# Minibinder mutations against a Burkholderiaceae LprI-like protein

The target is a lysozyme inhibitor LprI-like N-terminal domain-containing protein from Burkholderiaceae.

Target sequence: MNRLMLSNPTIELLLRMSRSAALVGTWLFCPTIQSAMATEKAETMYQQCRSQQSTARQRDCYPAVLRQAEIELAAAGNEARADLVELESISEGSRAVHPVLAFDEAARDFGAFRDAESRRVRASYGSGNGGDLAAYATSIEMTIARARQLAGEAGARRATGY

Starting minibinder: SPEKLRRLLAGARRFLAELEREPQVPPEKLAEAREALDRAEEEFRETGTLTSAVFRPVLRAFFRAIAYTPANEEYVKRFDAIIRS

Co-folded model of the target and the binder:
Amino acid sequence: MNRLMLSNPTIELLLRMSRSAALVGTWLFCPTIQSAMATEKAETMYQQCRSQQSTARQRDCYPAVLRQAEIELAAAGNEARADLVELESISEGSRAVHPVLAFDEAARDFGAFRDAESRRVRASYGSGNGGDLAAYATSIEMTIARARQLAGEAGARRATGY
Amino acid sequence: SPEKLRRLLAGARRFLAELEREPQVPPEKLAEAREALDRAEEEFRETGTLTSAVFRPVLRAFFRAIAYTPANEEYVKRFDAIIRS
């Protein structure tokens, strides 16, 4: 029996029967829910780093936060891409619109946009202090948001049963 | 075909050995990939086939481990070539 298929139908059924997403929320003590929440480690690290009392300490921890966010983006992206590779293997119509190519192009463009946006933020501080930290925060936030978007899209596709 | 599956599984095993040499990949991610591949090899040995239910966990575990490497894109392309062959 396919454990993923069994898990997917079960999760979908739980969501439908218990629109009680609130009840799923009350299951925060379930090990499975705790494992899913661990996928937001970068967000936790970010908030901890932002709570530092000095900018020097933030400079020390922001690079590690960004690296963790990039790992989470890469993981979400790799899984999303794998779904599209599978889609191309089973659907000629889907293959004809090149979803894997489009994914790869969007991934490259996101990286370029994120870097440009961080440079814009840095420059908006002129010669003043704080531009480095603001640029780091921009990169971290954009990377976390993109990882969340890609993970959510993969979840939505699995929830529709295909 | 059984020959294609044999090559795929052998390629995946060699790829896992490379990931096990990457210092930044957490031991638990390597263990997950190893366990998933072991189950896929066992299914192939017993049945001559490989179901999606057994193979998808292999893909997921390998892509999660790859994300920790400093060469994510290169590793993704190499792994993709193995599973497409």
């Amino acid at each position: 029996m396919n454990r993923l298929m069994l898990s997917n139908p079960t999760i979908e059924l739980l969501l439908r029967m218990s629109r009680s997403a609130a009840l799923v929320g009350t299951w925060l003590f379930c090990p499975t829910i705790q494992s899913a929440m661990a996928t937001e480690k970068a967000e936790t690290m970010y908030q901890q780093c932002r709570s530092q009392q000095s900018t020097a300490r933030q400079r020390d921890c922001y690079p590690a936060v960004l690296r963790q966010a990039e790992i989470e983006l890469a993981a979400a992206g790799n899984e999303a891409r794998a779904d599209l590779v599978e889609l191309e293997s089973i659907s000629e119509g889907s293959r004809a619109v090149h979803p894997v190519l489009a994914f790869d192009e969007a991934a490259r463009d996101f990286g370029a946009f994120r870097d440009a946006e961080s440079r814009r933020v840095r420059a908006s501080y002129g010669s003043g202090n704080g531009g480095d930290l603001a640029a780091y925060a921009t990169s971290i936030e954009m990377t976390i948001a993109r990882a969340r978007q890609l993970a959510g899209e993969a979840g939505a596709r699995r929830a529709t049963g295909y | 075909s059984p020959e294609k599956l044999r090559r795929l599984l052998a390629g995946a095993r060699r790829f896992l050995a490379e990931l096990e040499r990457e210092p930044q990949v957490p031991p638990e991610k390597l263990a997950e990939a190893r366990e998933a591949l072991d189950r896929a090899e066992e299914e192939f040995r017993e049945t001559g086939t490989l179901t999606s239910a057994v193979f998808r966990p292999v893909l997921r575990a390998f892509f999660r481990a790859i994300a920790y490497t400093p060469a994510n894109e290169e590793y993704v392309k190499r792994f993709d070539a193995i599973i497409r062959s």

All structures and effects below come from computer predictions of the complex, and none is measured.

## Binder helices 3 and 4 along the target helix

The first design adds Q24E, A53P and N72H to the starting binder, and the predicted effect is strongly negative. Loop residue Q24 and helix 3 residue A53 have no consistent contact with the target, but N72 in helix 4 hydrogen bonds to target N78. The variant cannot be placed reliably. Histidine may fit that bond poorly, or proline may disturb helix 3. The starting binder remains the incumbent.

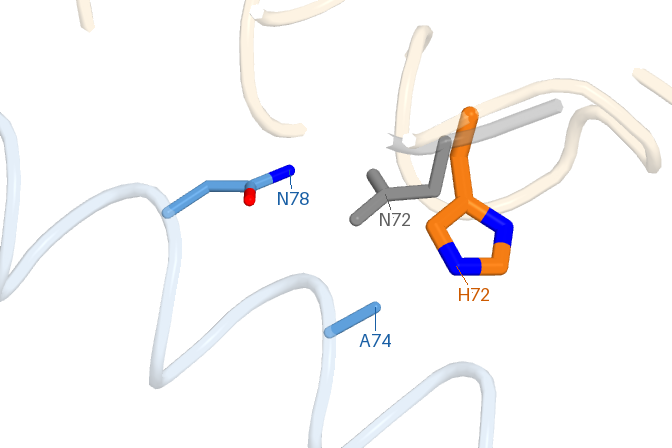
N72H overlaid on the incumbent's pose near target A74 and N78, with the old side chain gray, the new one orange and target residues blue. The close-ups each come from a single predicted structure, whose polar contacts are dashed; the discussion ignores those that don't recur across predictions.

A67F with V76L also has a strongly negative predicted effect. Binder A67, in helix 3, rests against target A74 and A75, while V76 in helix 4 grazes target N78 and R81. Alanines facing each other let helices approach closely, so a phenyl ring could force them apart. No dependable complex emerges to confirm this.

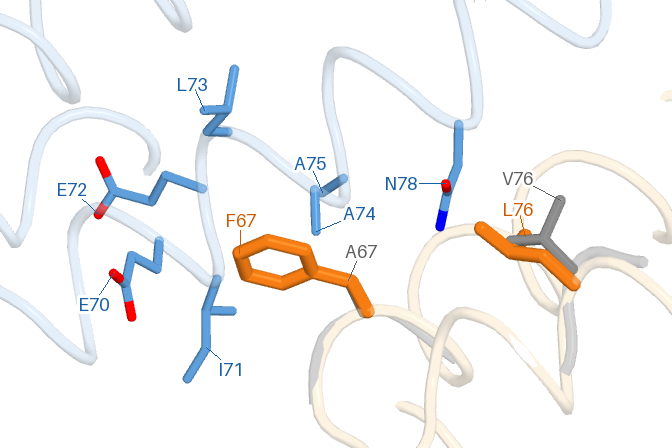
A67F and V76L on the incumbent's pose, near target I71, A74, A75 and N78.

For R39E with R84Q, the predicted effect is neutral. Binder position 39, in helix 2, stays clear of the target. At the end of helix 4, R84 only brushes target V85 and V100, whereas glutamine sits against V85 as the binder moves a little. Arginine seems dispensable here, but the incumbent stays.

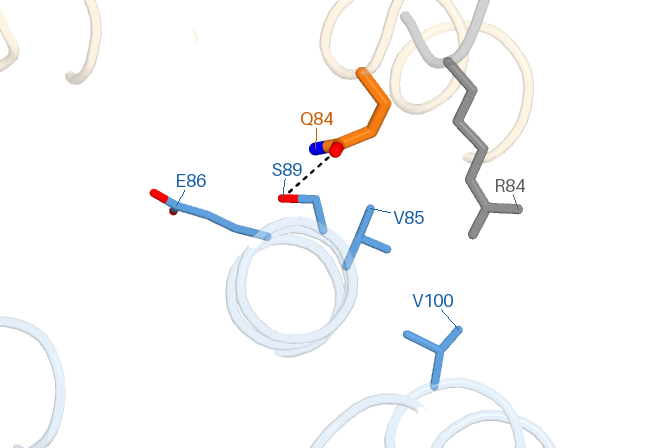
R84Q with target V85, E86, S89 and V100.

## The acidic patch and the end of helix 4

K29V and F55R together give a positive predicted effect. Binder position 29, in helix 2, is off the interface before and after. F55 in helix 3 makes no regular contact, but arginine just reaches target E86, where its positive charge should be welcome. The binder repositions, and its R64 loses a salt bridge to target E79. Charge attraction is a plausible reason for the gain, though neither mutation is tested alone. This design becomes the incumbent.

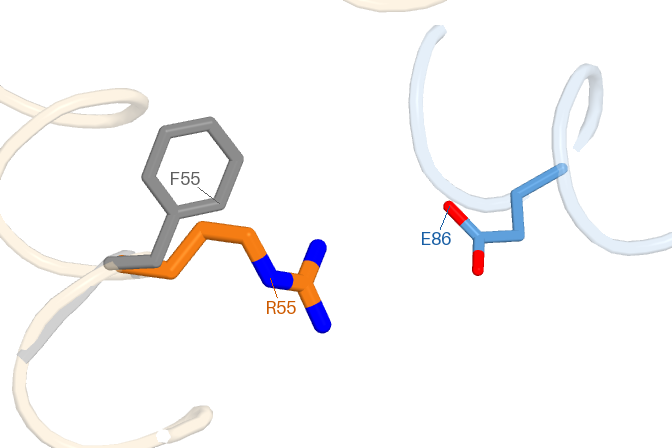
F55R beside target E86, with the old binder overlaid on the new pose.

With R60K and R64L, the predicted effect is essentially nil. Binder R60 lies against target E79 and forms a salt bridge with it, but is also close to the like charge of target R158. Lysine keeps only a faint contact with E79, and leucine at 64 skims target A75 as arginine does. The binder resettles with its F63 against E79. Losing an attraction while shedding a repulsion may roughly cancel out. Neither mutation is kept.

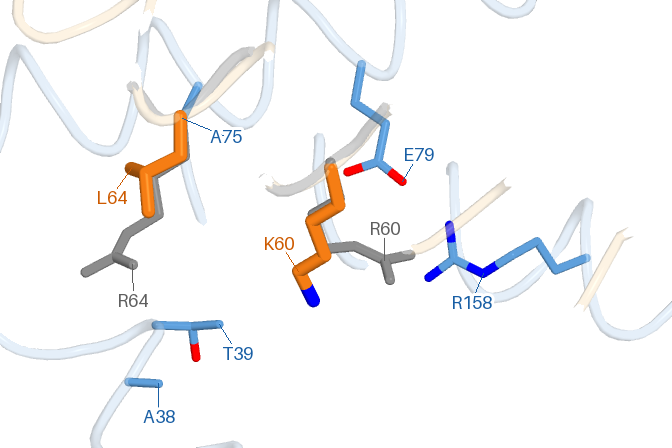
R60K and R64L with target A75, E79 and R158.

Combining R55N, R64Y and R84F makes the predicted effect sharply negative. In the incumbent, binder R55 and R64 lightly touch target E86 and A75 respectively, and R84 leans on target V85. The mutations remove three positive charges from a binder that faces acidic residues, and they add two bulky rings. Either change could explain why no credible binding mode remains.

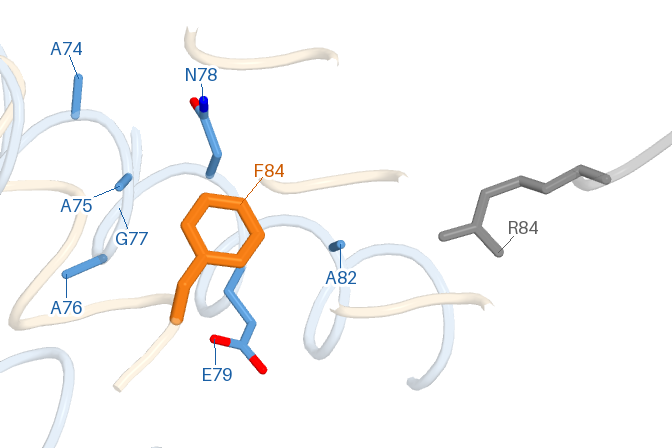
R84F on the incumbent's pose, with target residues including N78, E79 and A82.

## Around binder positions 67 and 72

Next come R55Y, A67S and R84A, with a strongly negative predicted effect. Binder A67 now nestles against target I71, A74 and A75, and the variant's placement is too uncertain to read contacts from. Serine is small, so crowding is an unlikely explanation, but its hydroxyl may suit this nonpolar spot poorly. The arginines near target E86 and V85 are gone too, which leaves the cause open.

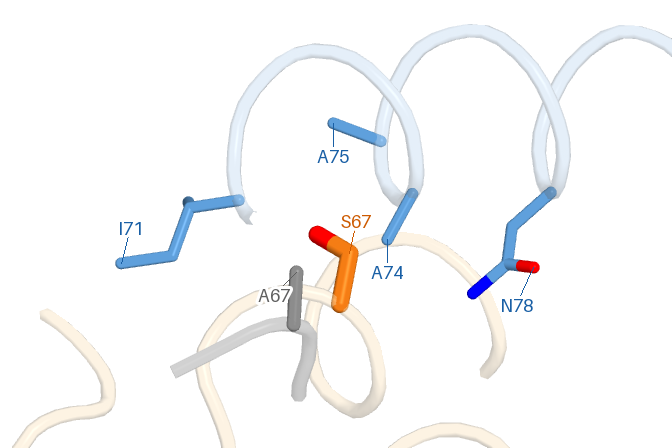
A67S with target I71, A74, A75 and N78.

The predicted effect of A67K plus R84Q is heavily negative, and the binder finds no well-defined position. R84Q, which faces target V85, was tolerated in an earlier design, so suspicion falls on A67K. Lysine would bring both length and charge into the snug space by target I71, A74 and A75.

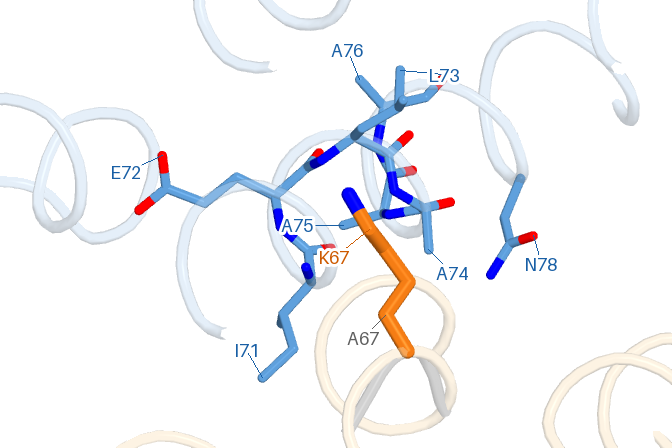
A67K on the incumbent's pose, near target I71, A74 and A75.

Pairing I66S with A67F produces a large negative predicted effect. Binder I66 only grazes target N78, though serine there might also weaken the binder's own hydrophobic packing. The complex is again unresolved. Both designs containing A67F fare this way despite different accompanying mutations, which points toward the ring being a poor fit.

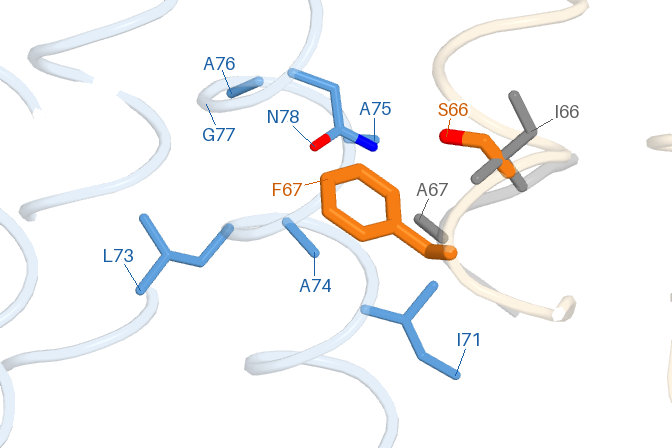
I66S and A67F on the incumbent's pose, near target I71, A74, A75 and N78.

For N72P with R84A, the predicted effect is again strongly negative, with no trustworthy complex. Proline cannot reproduce the side-chain hydrogen bonding that asparagine offers target N78, and it constrains the binder's backbone. Alanine at 84 also has less reach toward target V85. Both N72 replacements accompany large losses, so its hydrogen bond may matter, although neither is isolated.

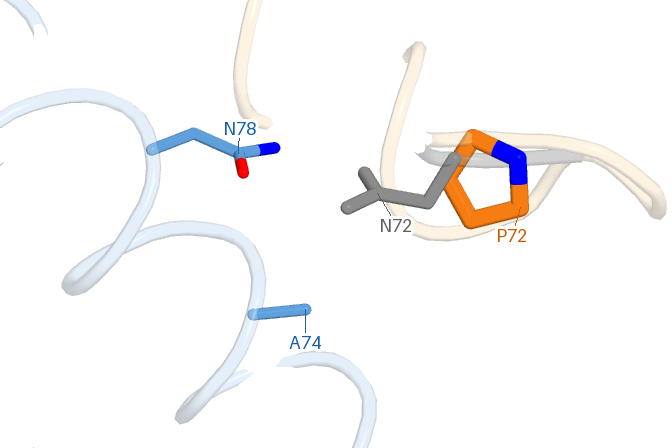
N72P on the incumbent's pose, beside target A74 and N78.

## Helix 4 and the binder's framework

V76A and D80S have a positive predicted effect. Alanine at binder position 76 keeps valine's contact with target N78. D80, which forms a salt bridge with target R81 in the starting design, has no regular partner in the incumbent, and serine makes light contact with target A82. Binder F63 also gains contact with target E79. Smaller side chains may let the helices sit more snugly. Both mutations carry forward.

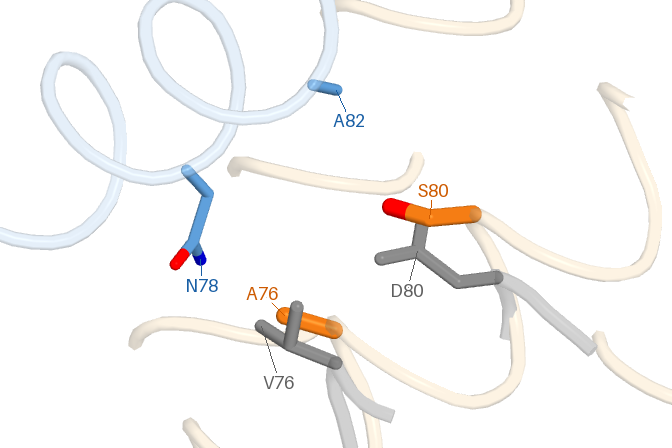
V76A and D80S with target N78 and A82.

With L5A and P57A, the predicted effect is positive. Neither binder position, in helices 1 and 3 respectively, touches the target consistently before or after. Elsewhere, binder R55 gains a salt bridge to target E86, while R56 loses one to target E79. Alanine favors a helix more than proline does, so it may reshape the stretch holding those arginines, but the direct contacts do not explain the gain. This design is the new incumbent.

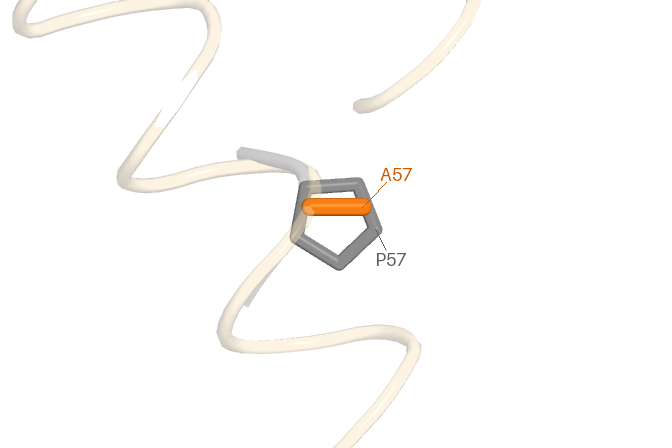
P57A, with no target residue close enough to be drawn.

## The target-facing side of helix 3

A67I with S80V yields a strongly negative predicted effect and no reliable arrangement of the two proteins. Isoleucine is nonpolar like its would-be neighbors, target I71, A74 and A75, but its branched side chain probably needs more room than binder A67 occupies. Valine may likewise crowd the spot where binder S80 skims target A82.

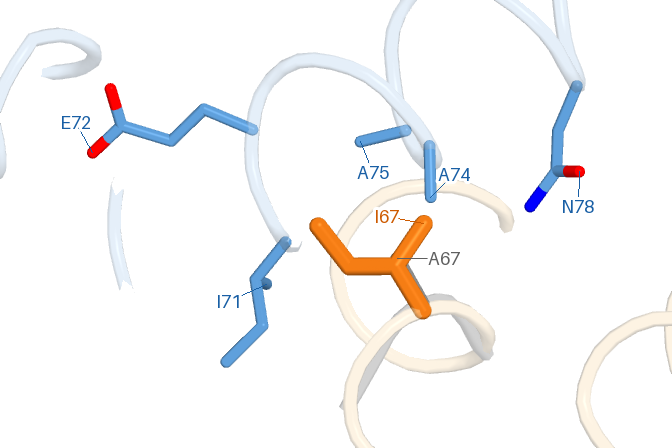
A67I on the incumbent's pose, near target I71, A74 and A75.

The predicted effect of R56Q and F63L is steeply negative. Binder R56 forms a salt bridge with target D83 and lies against target R158 despite their like charges. Binder F63 spreads across target N78, E79 and A82 and makes a backbone hydrogen bond to N78. Glutamine gives up the charge, and leucine gives up the broad, flat ring. Either loss could account for the binder no longer docking convincingly.

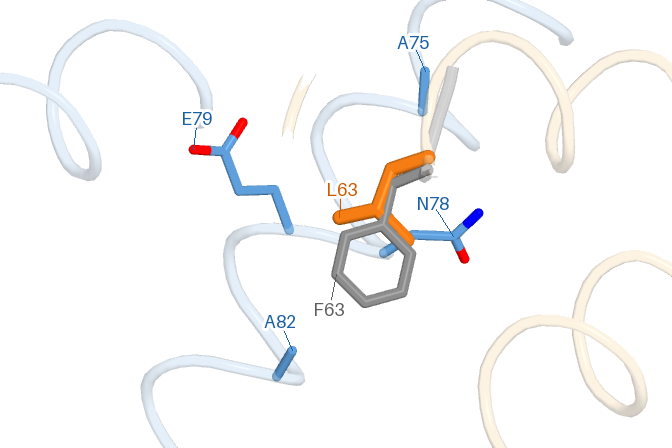
F63L on the incumbent's pose, with target A75, N78, E79 and A82.

## The flanks and center of the interface

Together, Q24E, K77E and R84T give a positive predicted effect. Binder position 24 remains away from the target. In helix 4, K77 has no regular partner, whereas glutamate just reaches the oppositely charged target R81. R84 brushes target V85, and threonine instead settles against target E86. Binder R56 also loses its close like-charge approach to target R158. Better charge matching may contribute, and all three mutations enter the incumbent. Q24E is thus tolerable here, which suggests that A53P or N72H drives the first design's loss.

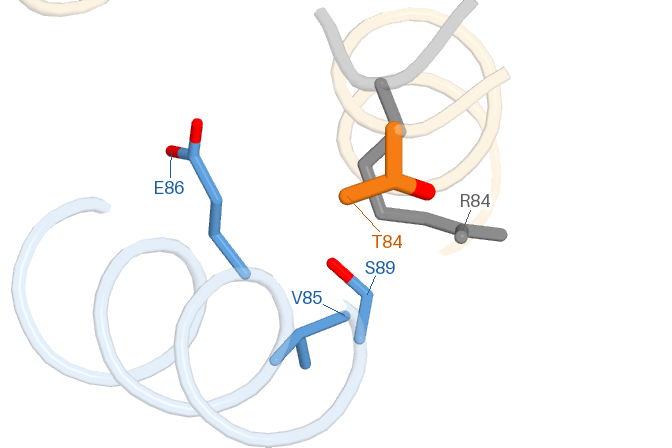
R84T with target V85, E86 and S89.

For R56Q, R64M and Y68F, the predicted effect is strongly negative, leaving the binding mode uncertain. In the incumbent, binder R56 forms salt bridges with target E79 and D83, R64 rests on target A75, and Y68 rests on target I71. Methionine and phenylalanine could in principle keep such nonpolar contacts, but glutamine cannot form salt bridges. R56Q is therefore the likeliest culprit, though it is never tested alone.

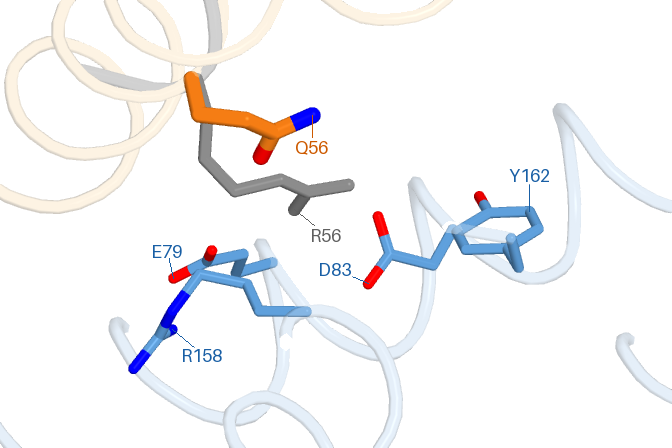
R56Q on the incumbent's pose, with target E79, D83, R158 and Y162.

E28S, F63Y and A67P bring a large negative predicted effect. Binder E28, in helix 2, is off the interface. Tyrosine adds a hydroxyl to the ring lying over target N78, E79 and A82, and proline may distort helix 3 where it meets target I71, A74 and A75. Without a dependable complex, these possibilities cannot be separated.

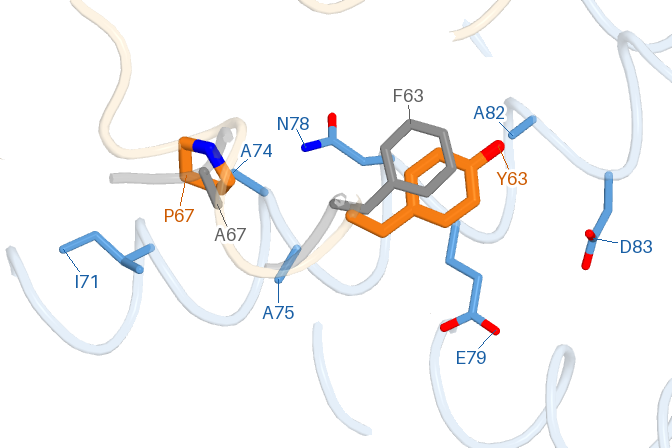
F63Y and A67P on the incumbent's pose, near target I71, A74, A75, N78, E79 and A82.

With R55M and A67Q, the predicted effect is strongly negative, and the binder has no clear placement. Methionine lacks the charge behind binder R55's salt bridge to target E86. Glutamine puts a longer, polar side chain where alanine fits against target I71, A74 and A75. The incumbent is unchanged.

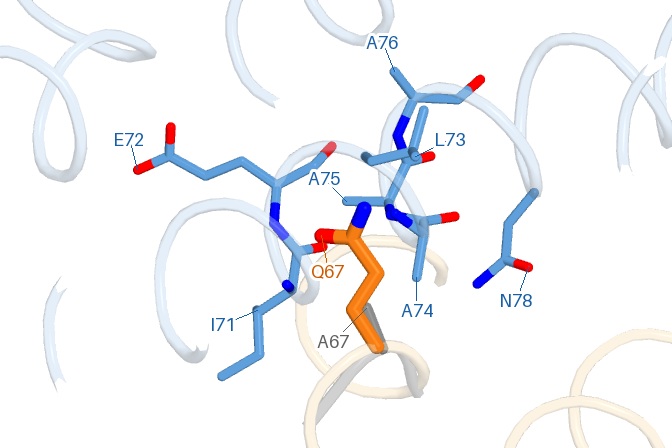
A67Q on the incumbent's pose, near target I71, A74 and A75.

## What the target wants from a binder

The best design carries L5A, Q24E, K29V, F55R, P57A, V76A, K77E, D80S and R84T. Its interface is modelled with confidence, and its predicted effect relative to the start is strongly positive.

Final sequence: SPEKARRLLAGARRFLAELEREPEVPPEVLAEAREALDRAEEEFRETGTLTSAVRRAVLRAFFRAIAYTPANEEYAERFSAIITS

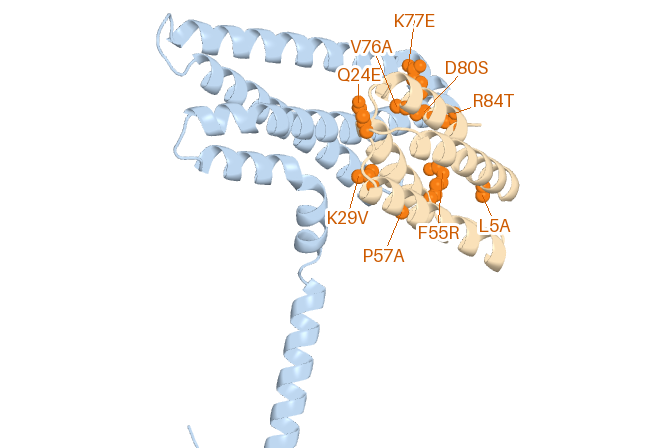
The final complex, with the target pale blue, the binder pale orange and side chains that differ from the start as orange spheres.

The predictions favor a close fit along the target helix running from I71 to E86. At binder position 67, that means a small, nonpolar alanine facing target I71, A74 and A75. Every design with a larger, polar or proline residue there fares far worse, although each also carries other mutations. Binder R64 and Y68 flank this spot, resting on target A75 and I71.

In the middle, the predictions favor F63's aromatic ring over target N78, E79 and A82, with N72 hydrogen bonding to target N78. Further along, they favor arginines at binder position 55 for target E86 and at position 56 for target E79 and D83. Binder R60 also lies on E79, close to the like charge of target R158, and positions 60 and 64 tolerate lysine and leucine together.

On helix 4, the favored designs have compact side chains, with A76 against target N78, serine at 80 and T84 against target E86. The changes to avoid are added bulk or polarity at 67, replacement of F63 or N72, new prolines in the contacting helices, and loss of the positive charges at 55 and 56.